# Design review: a minibinder against Cas2

The target is the CRISPR-associated endoribonuclease Cas2 from Spirochaetaceae.

Target sequence: MYVSIVCDFNSDNSRKVVDSILMQYGFNRVQTDTYEMNSIGDNSVSKLKLEIDRHCDAFDKVRLYQYPLDHKLVISYLHEKRWKKKIILDKSIIKG

Starting binder sequence: SLKEKEKELSKYMKLVKEFAEKDPKGKFDMDIKVIFTMLDNKKLSIDKKIEISKLMIEKLDQQ

Folding the sequences together gives this model.
């Protein structure tokens, strides 16, 4: 799946550690605190979320925009040390 | 057909820019970053760019 990650770090330490984790996973850093990867598996995303949470404080915010093959956009977002998820379906959005 | 898809994508890009102008508190700054990052990705097909852009606009329009 395609994954884009946008971060809002409260701490420079969190930024540095999360940047190292994402680079080790093979993400491309495309802008400040912004990463993307064209093809990553579901198991790797689940593991990545746990590693990110481990190194973030309660004021750090992270969003993963996940585009799976079934015309769905999945947004996973870390807020106050909790991962939440929102699913957006193609057929519910564009009616012209 | 490619020209029609480029027109469709340009339409969604204009809508995102309009939402950016209406977002003075930066509520959607992360979403907007993702859309523009995705649009610059040479490895994504134009069909995927259109589909993702449609889904992102629905998210922006719900607010």
């Amino acid at each position: 799946m395609y994954v884009s990650i946008v971060c809002d770090f409260n701490s420079d330490n969190s930024r540095k550690v999360v940047d190292s984790i994402l680079m080790q996973y093979g993400f491309n850093r495309v802008q400040t605190d912004t990463y993307e990867m064209n093809s990553i598996g579901d198991n790797s995303v689940s593991k990545l979320k746990l590693e990110i949470d481990r190194h973030c404080d309660a004021f750090d915010k992270v969003r993963l925009y996940q585009y799976p093959l079934d015309h769905k956009l999945v947004i996973s977002y870390l807020h106050e040390k909790r991962w939440k998820k929102k699913i957006i379906l193609d057929k519910s959005i564009i009616k012209g | 057909s490619l020209k029609e898809k480029e027109k469709e994508l340009s339409k969604y890009m204009k809508l995102v820019k309009e939402f950016a102008e209406k977002d003075p508190k930066g509520k959607f700054d992360m979403d907007i970053k993702v859309i523009f990052t995705m649009l610059d990705n040479k490895k994504l097909s134009i069909d995927k760019k259109i589909e993702i852009s449609k889904l992102m606009i629905e998210k922006l329009d719900q607010q």

All structures and outcomes here come from computed predictions, not from measurements.

## K33L

When you put K33L into the binder, predicted affinity for the target falls. The mutation replaces a charged lysine in helix 2 with a shorter, hydrophobic side chain. Neither the starting design nor the mutant is placed reliably on Cas2, so contacts cannot explain the drop. The start remains the working design.

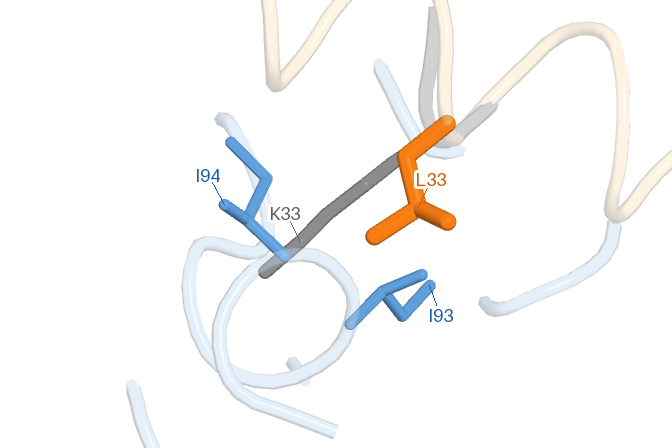
K33L near target Ile93 and Ile94, with the old binder overlaid on the new pose, the old side chain gray, the new one orange and target residues blue. In every panel, a dashed line is a polar contact in that particular model; the text counts only contacts that most of the models share.

## V34L and L55R

I'd call V34L with L55R a predicted loser for binding the target. Val34 in helix 2 grows slightly, while Leu55 in helix 3 becomes positively charged. The binding geometry stays uncertain, and the two effects cannot be separated.

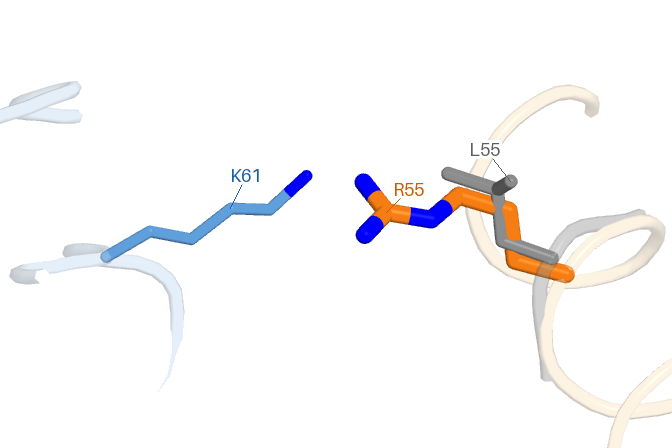
L55R near target Lys61, with the old binder overlaid on the new pose.

## T37S and L44Y

Against the working design, the predicted binding outcome for T37S with L44Y is a loss. Thr37 in helix 2 keeps its hydroxyl but loses a methyl, and the binder's loop residue Leu44 turns aromatic. There is no dependable pose from which to read a cause.

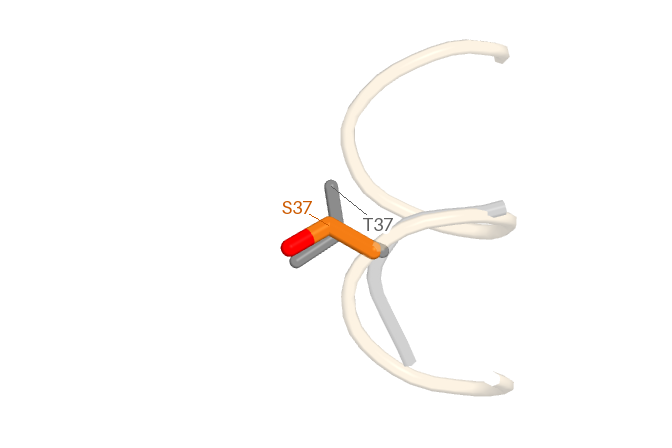
T37S, with the old binder overlaid on the new pose and no target residue close enough to draw.

## L55K and E58R

Put L55K and E58R into the binder, and modelled affinity falls. Both make helix 3 more positive, one by replacing a hydrophobic residue and the other by reversing a charge. Losing Leu55 may be costly, but the paired mutation and the unsettled pose leave that open.

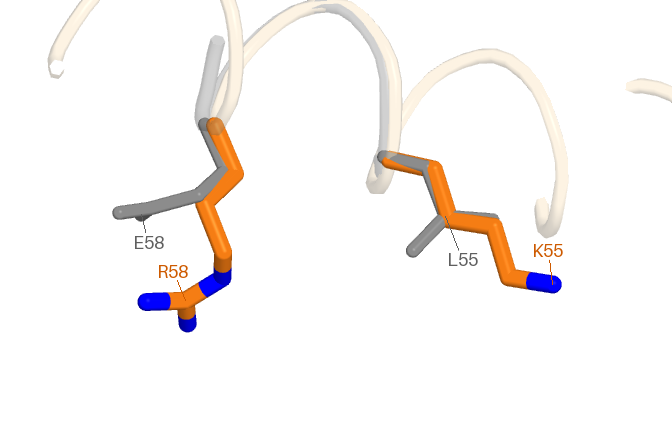
L55K and E58R, with the old binder overlaid on the new pose and no target residue in drawing range.

## K54L

I'd call K54L neutral for predicted binding. Trading this helix 3 lysine for leucine removes a positive charge and leaves the binder's placement just as doubtful. The mutation is not carried forward.

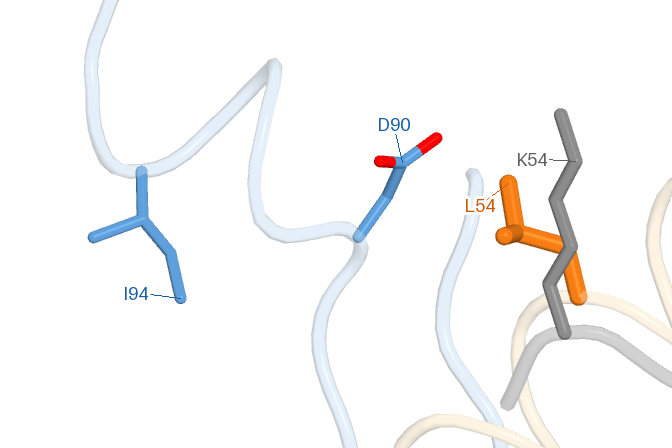
K54L with target Asp90 and Ile94.

## E51Y and K54M

The computed binding outcome for E51Y with K54M, relative to the working design, is a loss. Two charged helix 3 residues give way to an aromatic ring and a flexible nonpolar chain. Since leucine is tolerated at position 54, Tyr51 is a reasonable suspect, though no trustworthy contacts support that inference.

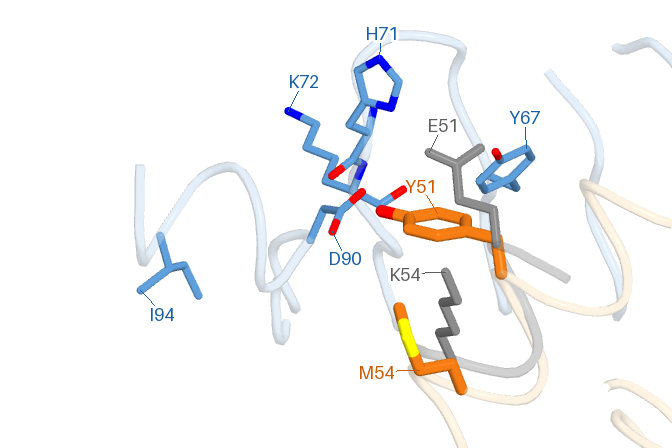
E51Y and K54M with target Tyr67, His71, Lys72, Asp90 and Ile94.

## L55W

When you put L55W into the binder, expected affinity drops. This helix 3 position stays hydrophobic but gains a broad, rigid ring. The pose is still unresolved, so the cause is unknown, but hydrophobicity alone appears insufficient to replace leucine.

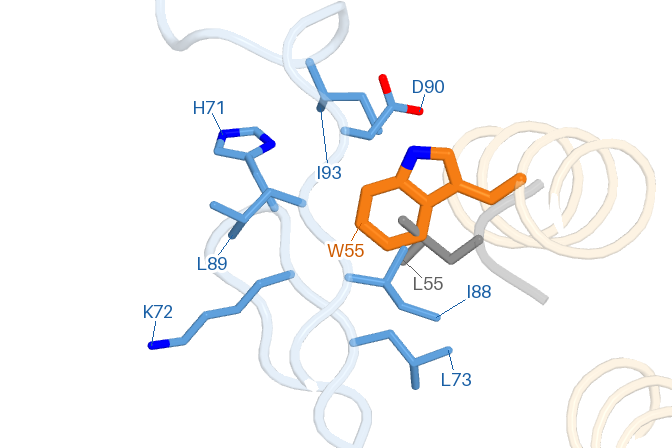
L55W among target His71, Lys72, Leu73, Ile88 and Asp90.

## K43L and L55E

I'd call K43L with L55E a loser for modelled binding. A binder loop loses a positive charge and helix 3 gains a negative one, again without a credible placement. Arginine, lysine, tryptophan and glutamate at position 55 all accompany losses, suggesting a preference for leucine, although only tryptophan is tested alone. The start is still the working design.

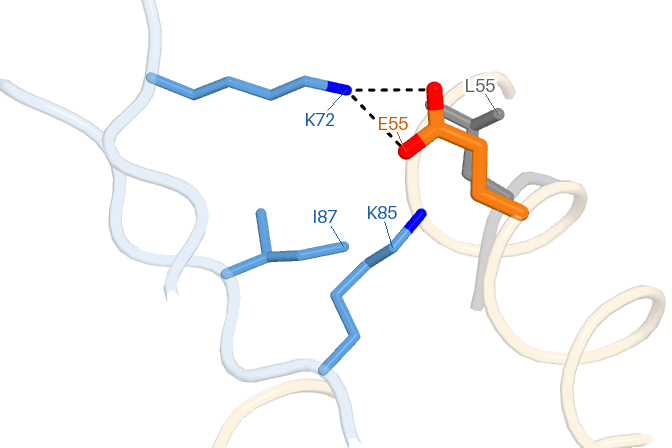
L55E near target Lys72, Lys85 and Ile87, with the old binder overlaid on the new pose.

## E51M and K59Y

Compared with the working design, the predicted binding outcome for E51M with K59Y is a large gain. The binder now takes a well-defined position on Cas2. In helix 3, Met51 rests against target loop residue His71, and Tyr59 lies on target strand residues Ile75, Lys86 and Ile88.

Those isoleucines and the lysine's hydrocarbon stem plausibly suit an aromatic ring better than another positive charge, while methionine may be easier to bury than glutamate. Neither mutation can take the credit alone, and both enter the working design.

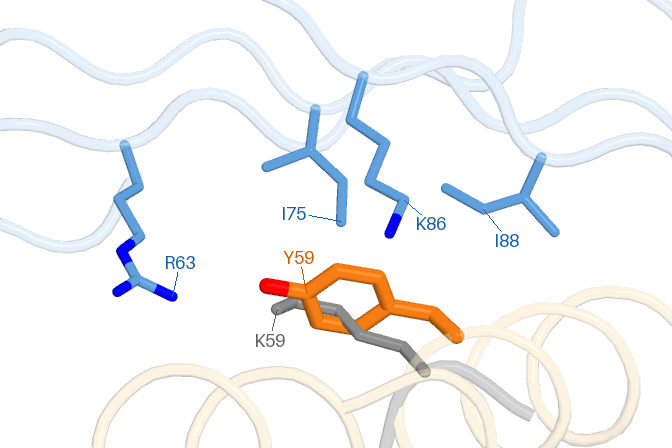
K59Y with target Arg63, Ile75, Lys86 and Ile88.

## D29K and L44A

Put D29K and L44A into the binder, and predicted affinity rises sharply. In helix 2, Asp29 has no consistent partner, whereas Lys29 forms a salt bridge with target Asp8. In the binder's loop, Ala44 gives up the contact Leu44 makes with target Tyr2.

Elsewhere, binder Met30 reaches target Lys61, binder Lys33 hydrogen-bonds to the backbone of target Thr32, and binder Thr37 to target Gln31. Binder Val34 and Asn41 let go of target Ser4 and Glu36, respectively. Charge complementarity is an appealing explanation, but the smaller loop residue could also help the binder settle. Both mutations are kept.

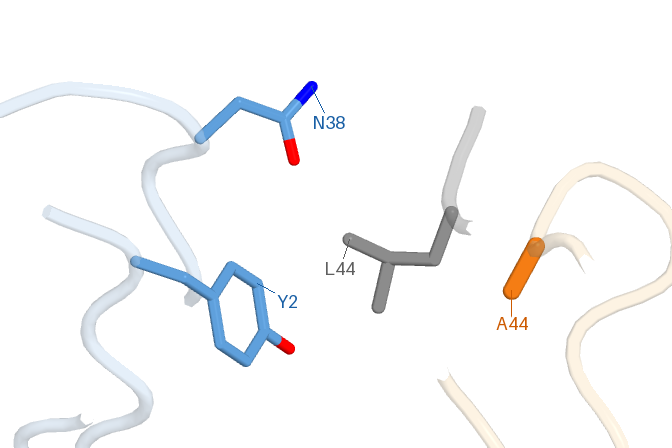
L44A with target Tyr2 and Asn38.

## V16A and M30Q

I'd call V16A with M30Q a heavy loser for predicted binding. Position 16, in helix 1, makes no lasting target contact in either form. Met30, in helix 2, covers target Val6, Cys7, Asp8, Lys61 and Arg63, of which Gln30 retains only Val6 and Arg63. Hydrogen bonds from binder Thr37 and Lys48 to target Gln31 and Asn38 disappear, as does binder Met51's contact with target Tyr67.

A polar amide probably fits this strand surface poorly, though Ala16 could also loosen the binder's fold.

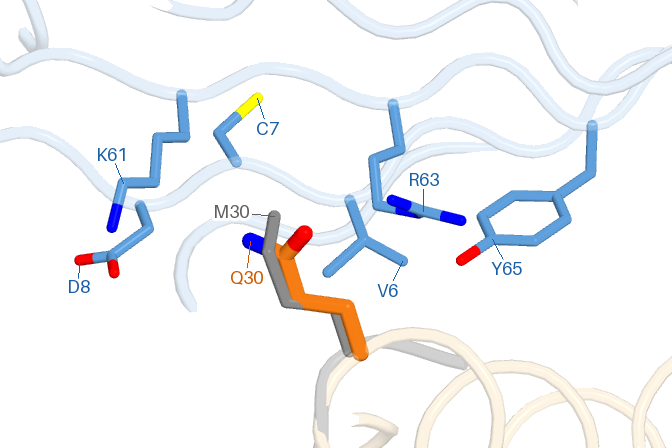
M30Q with target Val6, Cys7, Asp8, Lys61, Arg63 and Tyr65.

## M30Q and M51D

The modelled binding outcome for M30Q with M51D, against the working design, is a large loss. Besides Met30, this mutant removes Met51, which here touches target Tyr67 and Asp70, and the binder no longer docks convincingly. An aspartate near Asp70 could add repulsion to the lost packing, but that is conjecture.

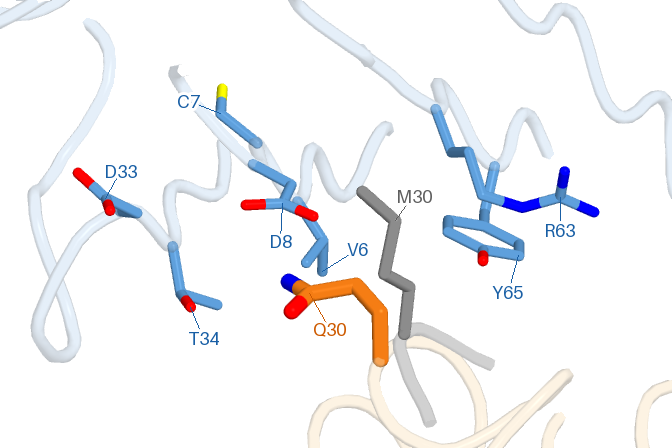
M30Q near target Val6, Cys7, Asp8 and Arg63, with the mutant overlaid on the earlier design's pose.

## K33S

When you put K33S into the binder, computed affinity falls. Lys33 extends from helix 2 to hydrogen-bond with target Thr34 and the backbone of target Thr32, while Ser33 holds no stable contact. Serine can donate a hydrogen bond but is probably too short to reach. A need for both length and a polar tip would also fit the K33L result.

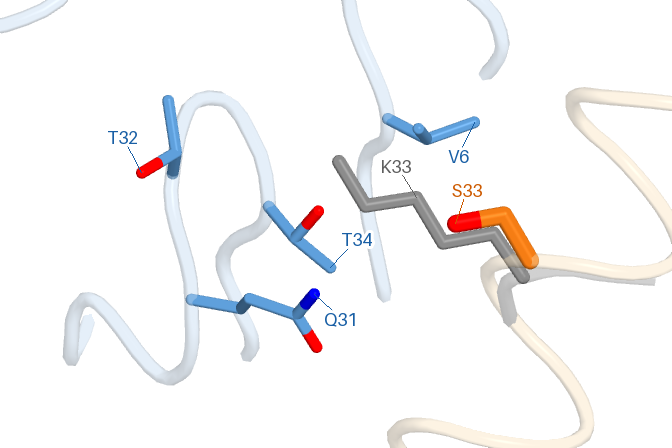
K33S with target Val6, Gln31, Thr32 and Thr34.

## V34F

I'd call V34F a predicted winner for binding the target. In helix 2, Val34 touches target Val6 and Tyr65, whereas Phe34 spans Ser4 and Tyr65. The larger ring likely fills the space over these strands more completely.

Binder Met30 and Lys48 gain packing with target Val62 and Tyr67, respectively, and binder Asn41 recovers its hydrogen bond to target Glu36. In exchange, Lys48 loses its hydrogen bond to target Asn38, and binder Met51 and Lys54 lose packing with target Asp70 and Asp90. V34F joins the working design.

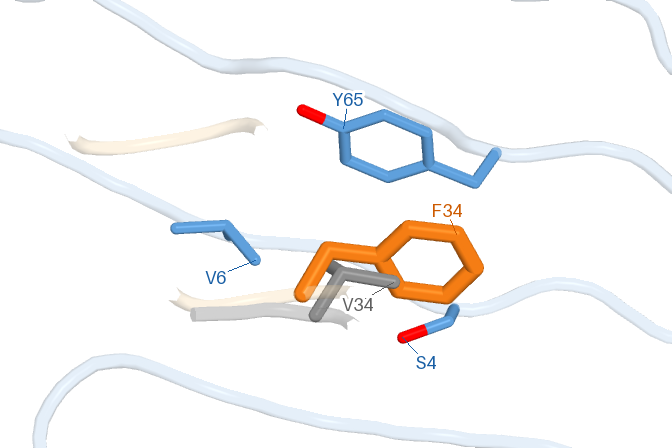
V34F with target Ser4, Val6 and Tyr65.

## M30D and K33M

Against the updated working design, the predicted binding outcome for M30D with K33M is a large loss. Neither new residue engages Cas2 consistently, so Met30's broad packing vanishes along with Lys33's contacts to target Gln31, Thr32 and Thr34. Binder Lys29 also loses its salt bridge, and binder Thr37 leaves target Val30 and Gln31. Aspartate may be repelled by target Asp8, and methionine cannot replace lysine as a hydrogen-bond donor, so either could contribute.

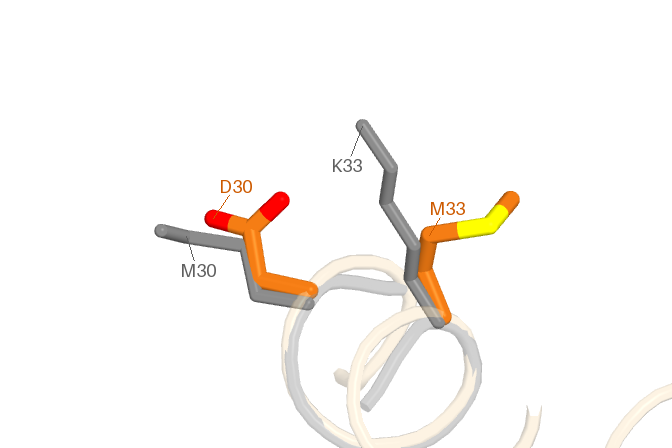
M30D and K33M, with the old binder overlaid on the new pose and no target residue near enough to show.

## K29Y and M30N

Put K29Y and M30N into the binder, and expected affinity falls steeply. Tyr29 cannot form the salt bridge to target Asp8, and the short, polar Asn30 keeps none of methionine's packing. Neither finds another regular partner, and binder Met38 separates from target Tyr2. The pair seems to remove neighboring anchors of helix 2.

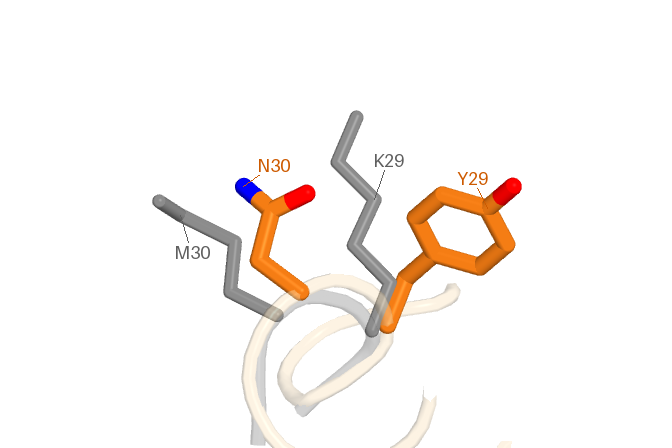
K29Y and M30N, with the old binder overlaid on the new pose and no target residue close enough to draw.

## M30Y and T37G

I'd call M30Y with T37G a loser by a wide margin for modelled binding. The mutant has no reliable placement on Cas2. Tyrosine may be too bulky for Met30's site. Glycine removes the side chain that touches target Val30 and hydrogen-bonds to Gln31, and it may also destabilize helix 2.

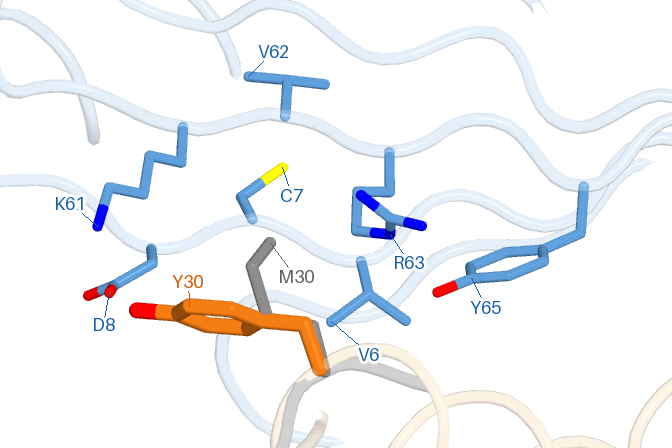
M30Y near target Val6, Cys7, Asp8, Lys61, Val62 and Arg63, with the mutant overlaid on the earlier design's pose.

## F34L and K48F

The computed binding outcome for F34L with K48F, relative to the working design, is a large loss. Leu34 keeps target Tyr65 but trades Ser4 for Val6, the same pattern valine shows. In helix 3, Phe48 keeps target Tyr67 and adds Tyr2.

Binder Thr37 gains packing with target Gln31, and binder Tyr59 a hydrogen bond to target Arg63. Meanwhile binder Lys33, Met51 and Met56 lose packing with target Gln31, His71 and Ile75, respectively. Removing the ring at position 34 may matter, but this mixed exchange does not explain so large a drop.

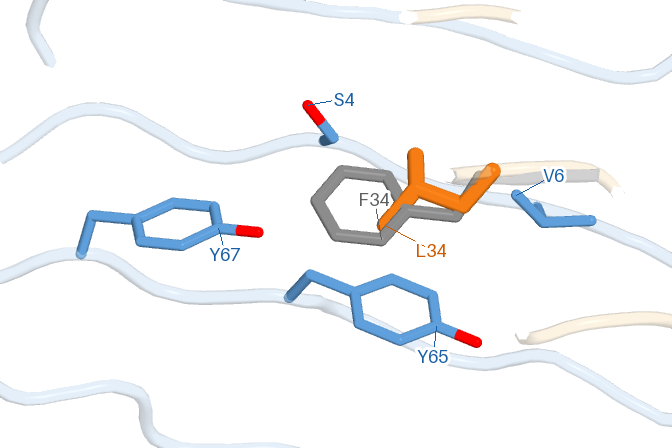
F34L with target Ser4, Val6, Tyr65 and Tyr67.

## K54Y

When you put K54Y into the binder, predicted affinity holds. Lys54 in helix 3 forms a salt bridge with target loop residue Asp90, which Tyr54 only grazes. A close approach between the negative charges of binder Glu58 and target Asp90 also disappears. The changes may cancel, or the bridge may be worth little. The working design keeps Lys54.

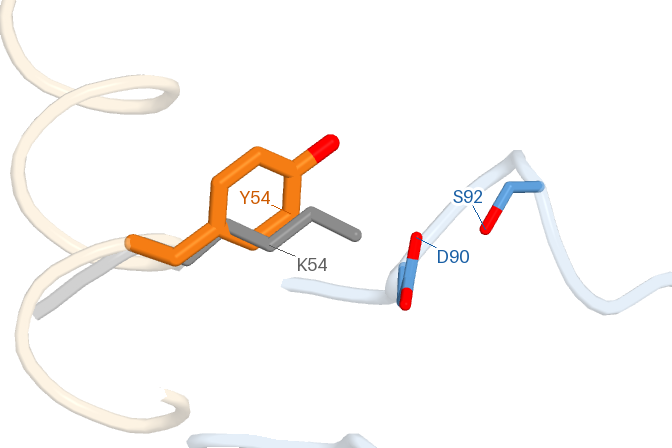
K54Y with target Asp90 and Ser92.

## The design with D29K, V34F, L44A, E51M and K59Y

The best design overall carries these five mutations. Its predicted binding is far better than the start's, and its interface is modelled with confidence.

Final binder sequence: SLKEKEKELSKYMKLVKEFAEKDPKGKFKMDIKFIFTMLDNKKASIDKKIMISKLMIEYLDQQ

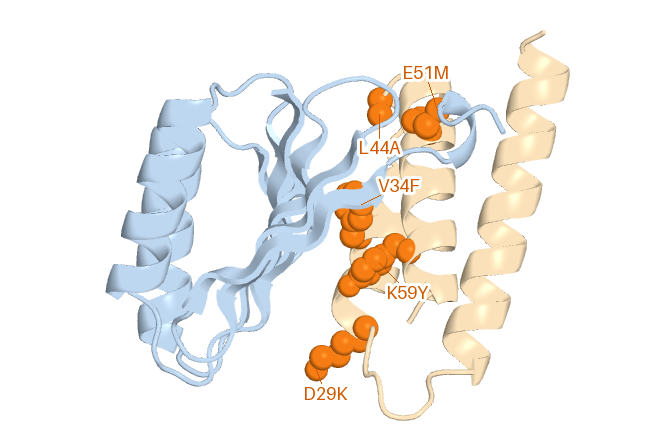
The whole final complex, with the target pale blue, the binder pale orange and side chains that differ from the start as orange spheres.

## What Cas2 wants from a binder

The predictions favor nonpolar side chains from helices 2 and 3 laid across the target's strands, supported by well-placed polar groups. On helix 2, that means a flexible methionine at position 30 and an aromatic ring at 34, the only gain isolated by a single mutation. Around them, the models favor a positive charge at 29 facing target Asp8, a long hydrogen-bond donor at 33, and threonine at 37 for target Val30 and Gln31. Binder Asp31, never varied, adds a salt bridge to target Arg63 and hydrogen bonds to Tyr65.

On helix 3, the predictions favor Met51 against target Tyr67 and His71, Leu55 in the patch around target Leu73 and Ile88, and Tyr59 over target Ile75, Lys86 and Ile88. Binder Ile52 and Met56 extend this nonpolar face but are untested. Position 54 appears tolerant.

The predictions argue against serine or leucine at binder position 33, and against charge or a bulky ring at 55. Above all, they favor leaving Met30 in place: every mutant that replaces it fares far worse, although each carries a second mutation that may share the blame.